Sequence changes in a minibinder against a DUF2249 domain-containing protein

The target is a DUF2249 domain-containing protein from Pseudomonadota, or possibly one domain of it: MTTVIDGREMQPPEPMERTLEALDALAEGDDLLLLLYCQPHPLFNILRQNGYAWSDELRADGTREIRIHKL

The starting binder is: STPEEQIAETKQAVRDSIATNRLFQARVRERIAAAKREGGRGGRAEIRRLRRWARMMDNMFAEFLEQSAARLAELRRLA

Co-folded model of the target and the binder:
Amino acid sequence: MTTVIDGREMQPPEPMERTLEALDALAEGDDLLLLLYCQPHPLFNILRQNGYAWSDELRADGTREIRIHKL
Amino acid sequence: STPEEQIAETKQAVRDSIATNRLFQARVRERIAAAKREGGRGGRAEIRRLRRWARMMDNMFAEFLEQSAARLAELRRLA
Repeated sequence: MTTVIDGREMQPPEPMERTLEALDALAEGDDLLLLLYCQPHPLFNILRQNGYAWSDELRADGTREIRIHKL
Repeated sequence: STPEEQIAETKQAVRDSIATNRLFQARVRERIAAAKREGGRGGRAEIRRLRRWARMMDNMFAEFLEQSAARLAELRRLA
């Protein structure tokens, strides 16, 4: 199952707040898809340190697709 | 991109991160206050969760600042 957080229209700090809530609820085998206009470098440190893997892909329209799952 | 452009980009990322963490911590403080008003086991559990988030964000932010300082020092040697 994939949960989607579209953070492109959110104002700080809402994207990070929503992402942390979703990570707390993320089950093994499920994905979180985060859509942003920027690279959330601070987030990647959190993911690495807490047992998550992710991909970061750039769409043609400038959207960063960050797909997160539990290791 | 040039070292000068990369320096500017790094400085901007640092400024944005500082602003975001300040707003995040303010939001967490507001939610902690609401959880205290609600009370009970639910309120206490929410406060523990929010405090964990606050610590995690501060630690990650401190690490990002340290990494950014090292990157700026390297970029300045190249410029």

All structures and binding effects described here are computed predictions, not laboratory measurements.

1. Does Q6L+A54G reduce the binder's affinity for the target? No, predicted affinity seems steady. Binder positions 6, in helix 1, and 54, in helix 2, make no lasting contact with the target before or after the changes. Glycine often destabilizes a helix, but no net cost shows in this pair. Neither change is kept, and the starting binder remains the parent sequence, the best so far and the basis for the next variant.

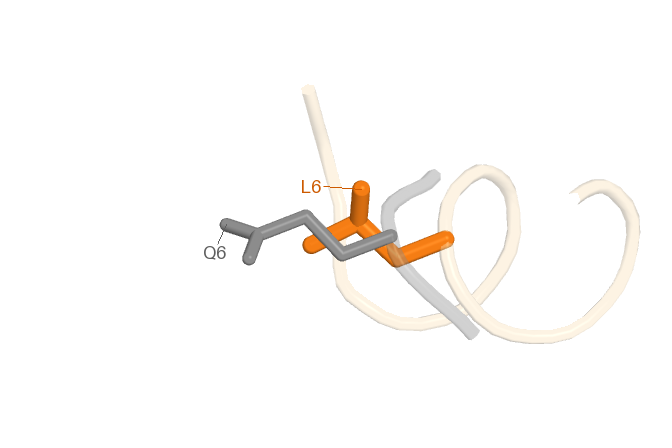
Close-up of Q6L, with the old side chain gray and the new one orange; target residues, blue in these close-ups, are too distant to appear here. Throughout, dashed lines are the polar contacts of just the one model drawn; a bond that most other predictions lack is treated as absent in the text.

2. Does the F61L variant lose affinity for the target? No, it gains a great deal of predicted affinity. Neither phenylalanine nor leucine at this helix 2 position touches the target steadily, so the effect is probably indirect, with the smaller side chain perhaps letting the helix settle differently. The binder's Glu63 gains a salt bridge to target Arg48, its Phe64 meets target Pro42, and its Gln67 hydrogen-bonds to target Asn45, although its Met56 leaves target Ile46. This variant becomes the parent sequence.

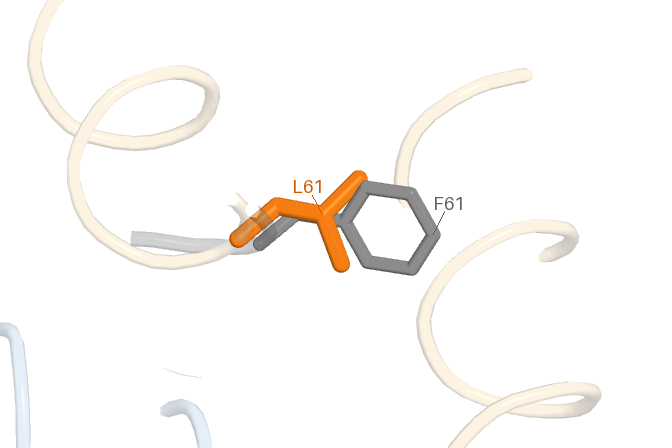
Close-up of F61L, with no target residue near enough to be drawn.

3. For binding to the target, is the M57I variant an upgrade or a downgrade? A large predicted downgrade. Met57, in the binder's helix 2, rests against target Met16. Isoleucine keeps that contact and adds target Leu20, but binder Thr20, Phe64 and Gln67 lose their respective contacts with target Pro12, Pro42 and Asn45. A side chain branched close to the backbone may fit less easily than flexible methionine and shift the rest of the interface. Met57 stays.

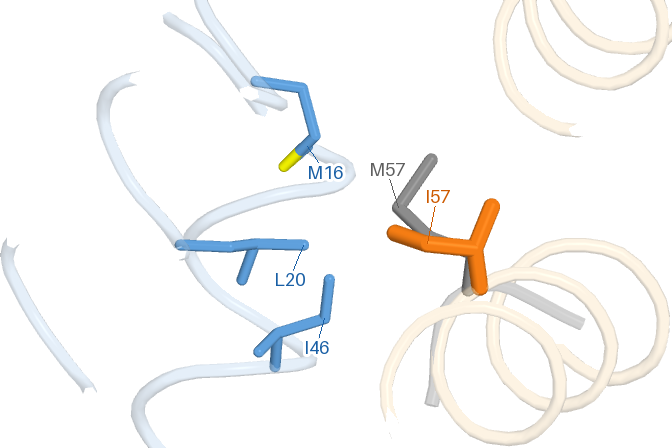
M57I beside target Met16, Leu20 and Ile46.

4. Does W53K reduce the binder's affinity for the target? Yes, computed affinity falls sharply. Binder Trp53, in helix 2, lies against Leu20, Glu21 and Asp24 on a target helix and hydrogen-bonds to that aspartate. Lysine offers only a salt bridge to Asp24. Its charge suits this acidic patch, but apparently cannot replace the broad ring that covers the target's leucine. The parent sequence keeps Trp53.

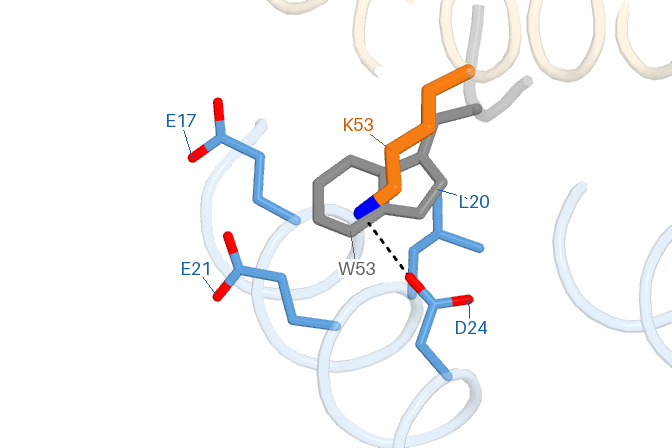
W53K with target Glu17, Leu20, Glu21 and Asp24.

5. Does the M60Y+Q67H variant lose affinity for the target? No, modelled affinity is about the same. In helix 2, binder Met60 touches target Pro42, Asn45 and Ile46, and tyrosine trades the Ile46 contact for His41. Binder His67 loses the hydrogen bond that glutamine makes to target Asn45. Elsewhere, contacts come and go: binder Met56 regains target Ile46, for example, while binder Phe24 loses target Glu17. The gains and losses may cancel, and neither change is carried forward.

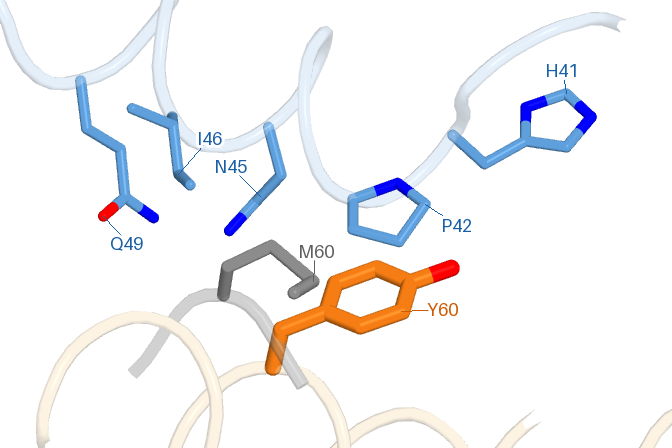
M60Y among target His41, Pro42, Asn45, Ile46 and Gln49.

6. For binding to the target, is the F24H+E63L variant an upgrade or a downgrade? A severe downgrade in predicted binding, and the variant cannot be placed reliably on the target. In the parent sequence, Phe24 of helix 1 nestles among target Pro13, Met16, Glu17 and Leu20, while Glu63 of helix 2 forms a salt bridge with target Arg48 and a hydrogen bond with target Gln49. Histidine is more polar than phenylalanine, and leucine's side chain can make neither of glutamate's bonds. Either change could be responsible, and both are dropped.

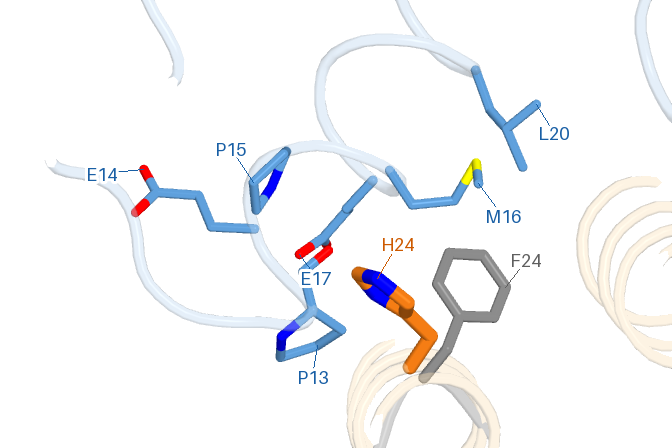
F24H laid onto the parent sequence's pose, near target Pro13, Met16, Glu17 and Leu20.

7. Does R49K+F64I reduce the binder's affinity for the target? No, predicted affinity increases. Both changes lie in helix 2. Binder Arg49 pairs with target Asp24, whereas lysine forms its salt bridge with target Glu21, still matching a positive charge to the acidic patch. Binder Ile64 keeps phenylalanine's contact with target Pro42 using a smaller hydrophobic group. The binder's Met57 also reaches target Ile46, while its Thr20 and Gln67 lose their contacts. The gain cannot be assigned to either change alone, and both enter the parent sequence.

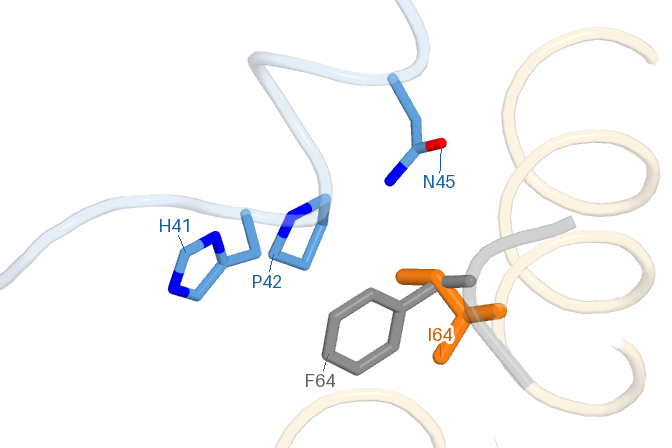
F64I next to target His41, Pro42 and Asn45.

8. Does the F24S variant lose affinity for the target? Yes, much of the predicted affinity is lost, and no dependable bound arrangement emerges. Small, polar serine probably cannot fill the space that the binder's Phe24 occupies among target Pro13, Met16, Glu17 and Leu20. Because this change comes alone, it points directly to the importance of the phenylalanine, which is retained.

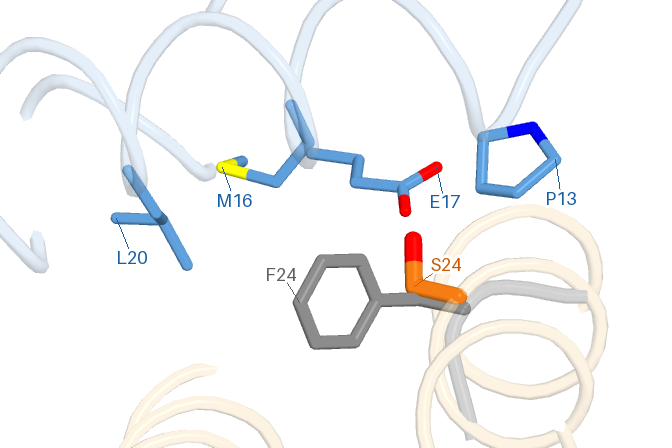
F24S superimposed on the parent sequence's pose, with target Pro13, Met16, Glu17 and Leu20.

9. For binding to the target, is the R52E+M60Y variant an upgrade or a downgrade? A steep computed downgrade, with the binder's position left uncertain. Binder Arg52, in helix 2, forms a salt bridge with target Asp24, and glutamate would put like charges together there. Tyrosine replaces the binder methionine that touches target Pro42, Asn45 and Ile46. Since M60Y is tolerated in variant 5, the charge reversal is the likelier cause, though the surrounding sequence differs. Neither change is kept.

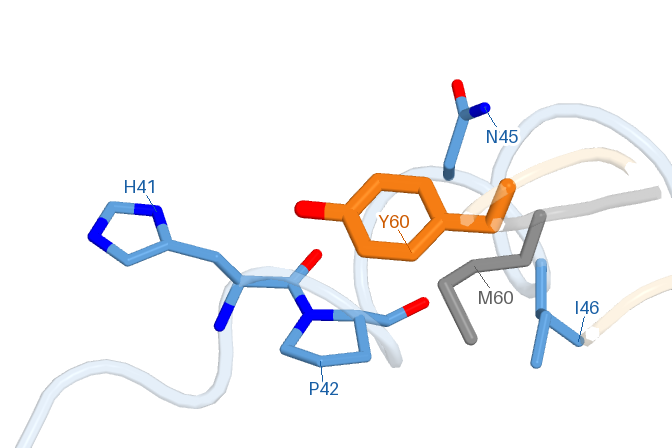
M60Y with target His41, Pro42, Asn45 and Ile46.

10. Does R27W+K49L reduce the binder's affinity for the target? Yes, modelled affinity drops greatly, and there is no trustworthy structure of the complex. In the parent sequence, Arg27 of helix 1 lies along target Pro13 and Glu17 and forms a salt bridge with the latter, while binder Lys49 pairs with target Glu21. Both replacements remove a positive charge facing the acidic patch, which plausibly explains the loss, but their shares cannot be separated. The parent sequence stands.

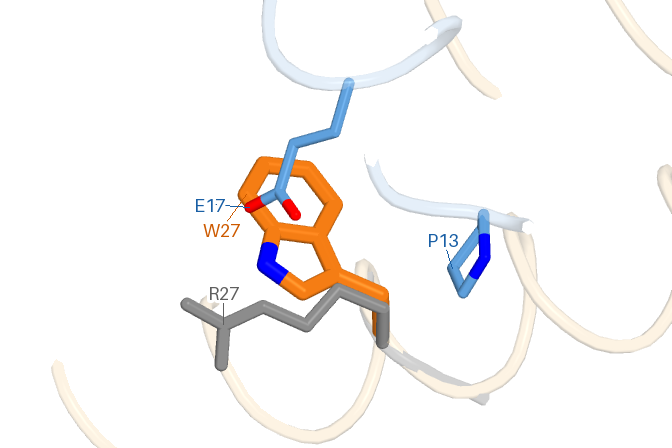
R27W laid onto the parent sequence's pose, beside target Pro13 and Glu17.

11. Does the M57F+M60W variant lose affinity for the target? Yes, a large loss is predicted. Binder Phe57 keeps methionine's contacts with target Met16 and Ile46 and adds Pro42, while binder Trp60 holds target Pro42 and Asn45 but gives up Ile46. The binder's Met56 picks up that isoleucine, yet its Phe24, Trp53 and Ile64 no longer pack against target Glu17, Asp24 and Pro42, respectively. Two bulky rings a helical turn apart may crowd the interface. Both changes are discarded.

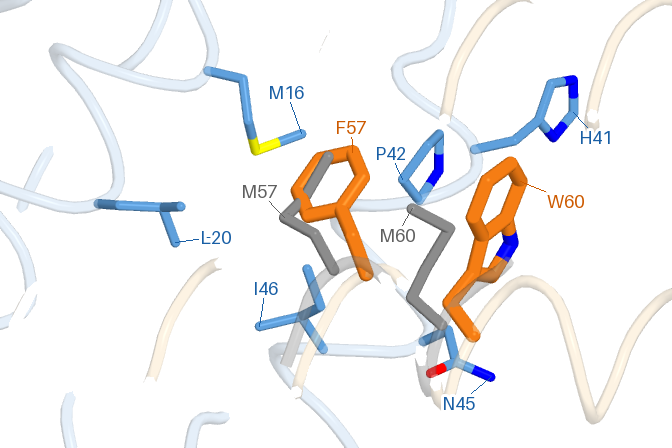
M57F+M60W among target Met16, Leu20, His41, Pro42, Asn45 and Ile46.

12. For binding to the target, is the R31K variant an upgrade or a downgrade? A major predicted downgrade. Binder Arg31, in helix 1, forms salt bridges with target Glu17 and Glu21. Lysine merely rests against Glu17, and binder Trp53 also loses its packing against target Asp24. The charge is unchanged, so arginine's longer reach and broad, forked tip are probably what let it span the glutamates. Arg31 remains.

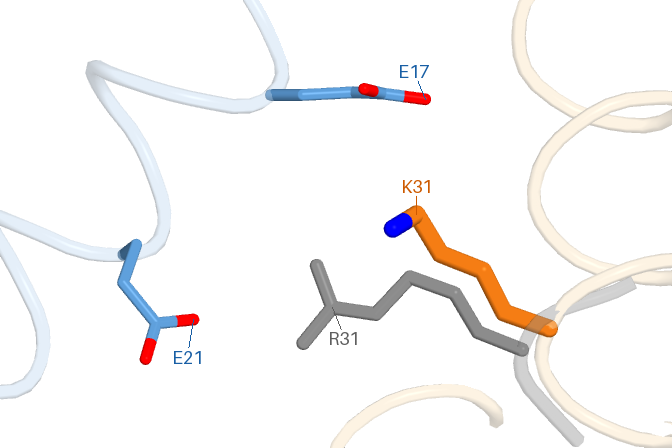
R31K with target Glu17 and Glu21.

13. Does F24Y reduce the binder's affinity for the target? Yes, affinity is expected to fall steeply, and the binder finds no convincing placement. Tyrosine adds only a hydroxyl to binder Phe24, but among target Pro13, Met16, Glu17 and Leu20 that group may lack room or a hydrogen-bond partner. Together with the serine and histidine variants, this suggests a site that favors a closely fitting, nonpolar ring. The change is not adopted.

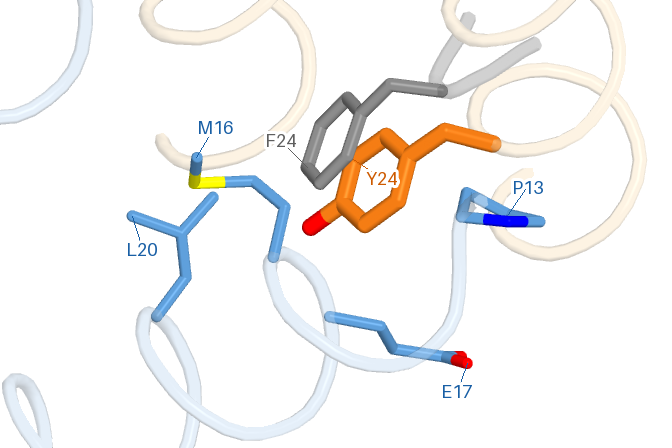
F24Y overlaid on the parent sequence's pose, with target Pro13, Met16, Glu17 and Leu20.

14. Does the M60G+I64L variant lose affinity for the target? No, it gains predicted affinity. Binder Gly60 gives up methionine's packing against target Pro42, Asn45 and Ile46 and makes a backbone hydrogen bond to Asn45, while binder Leu64 keeps the contact with target Pro42. Removing a side chain may let helix 2 approach more closely: the binder's Asn59 gains a backbone hydrogen bond to target Gln49, and its Met56 and Glu63 settle against target Ile46 and Asn45. Binder Trp53 and Met57 lose some packing. Neither change is tested alone, and both join the parent sequence.

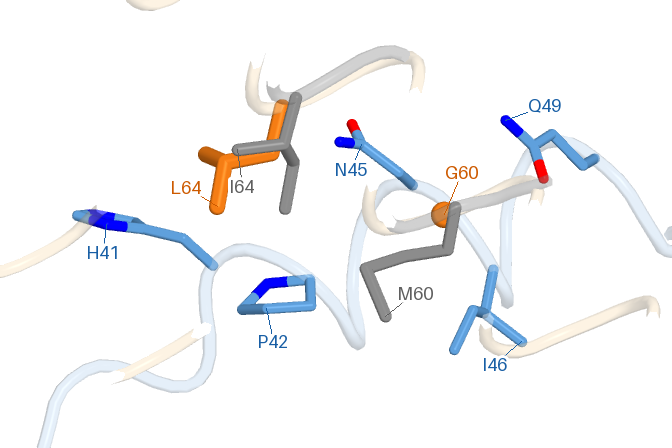
M60G+I64L facing target His41, Pro42, Asn45, Ile46 and Gln49.

15. For binding to the target, is the N59D variant an upgrade or a downgrade? Neither; the prediction is a sideways move. Binder Asn59, in helix 2, has a backbone hydrogen bond with target Gln49, and aspartate preserves it. A bond made through the backbone may depend little on the side chain, which would explain why the added charge is tolerated. The parent sequence keeps Asn59.

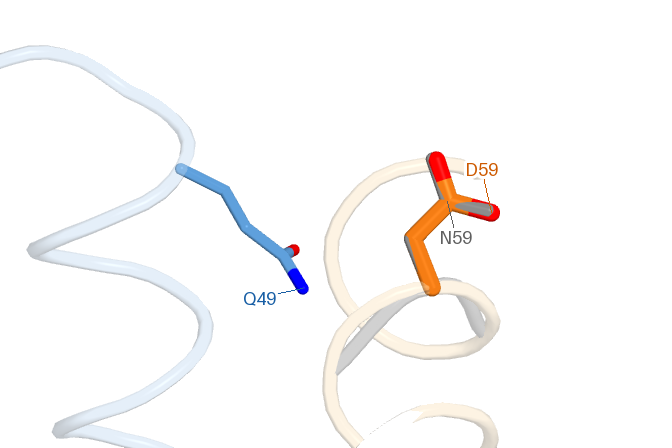
N59D beside target Gln49.

16. Does M56T+G60L reduce the binder's affinity for the target? Yes, computed affinity decreases greatly. In helix 2, binder Met56 reaches target Ile46 and Asn50, but the shorter threonine reaches only Ile46. Binder Leu60 touches target Asn45 and Ile46 in place of glycine's backbone hydrogen bond. The binder's Asn59 loses its bond to target Gln49, and its Glu63 loses both the contact with target Asn45 and the salt bridge to target Arg48. Leucine may push the helix away, though threonine, a poorer helix former than methionine, could also contribute. Neither change is kept.

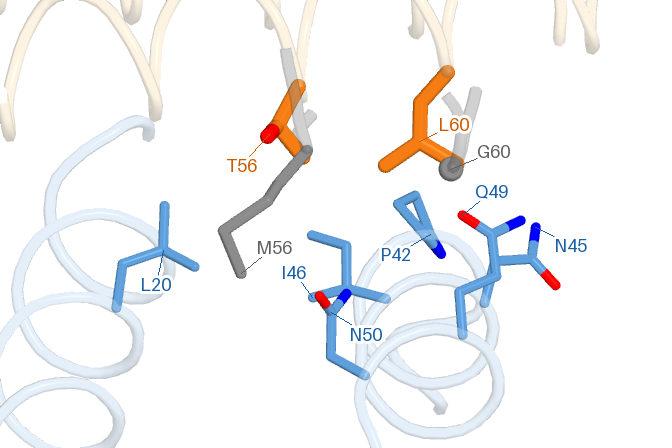
M56T+G60L with target Leu20, Pro42, Asn45, Ile46, Gln49 and Asn50.

The best design overall is variant 14, which carries R49K+M60G+F61L+F64L relative to the start and is predicted to bind far better, with a confidently modelled interface. Its sequence is: STPEEQIAETKQAVRDSIATNRLFQARVRERIAAAKREGGRGGRAEIRKLRRWARMMDNGLAELLEQSAARLAELRRLA

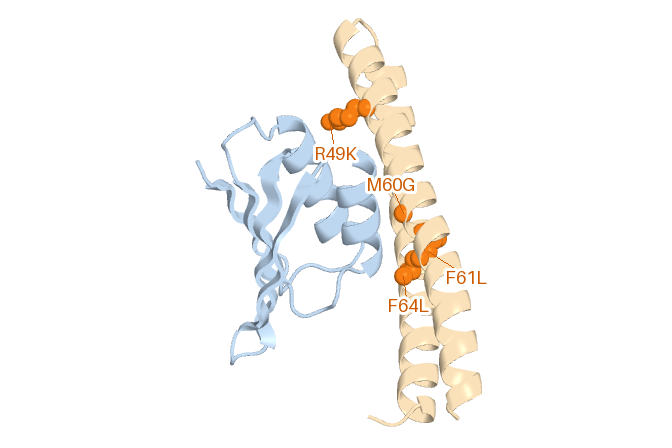
The whole final complex, with the target pale blue, the binder pale orange and the side chains that differ from the start as orange spheres.

Against this target, the predictions favor a hydrophobic center bordered by positive charge. The binder's Phe24, Trp53 and Met57 cover the surface around target Met16 and Leu20, supplying a nonpolar ring, a broad ring that can hydrogen-bond, and a flexible chain. Binder Leu23, never varied, lies against target Pro12 and Pro13. Alongside them, binder Arg27, Arg31, Lys49 and Arg52 meet the acidic patch of target Glu17, Glu21 and Asp24, with arginine strongly preferred to lysine at position 31.

Toward the target helix running from His41 to Asn50, the predictions favor leucine at binder position 61, although it makes no steady contact. They also favor binder Gly60 together with Leu64, with the binder's Met56 reaching target Ile46 and Asn50 and its Glu63 engaging target Arg48 and Gln49. The changes to avoid, judging by predicted binding, are polar groups at binder position 24, lysine at 31 or 53, and isoleucine at 57. Paired changes also argue, less directly, against removing or reversing the positive charges, placing large rings at both 57 and 60, or shortening Met56 while filling the space left by Gly60.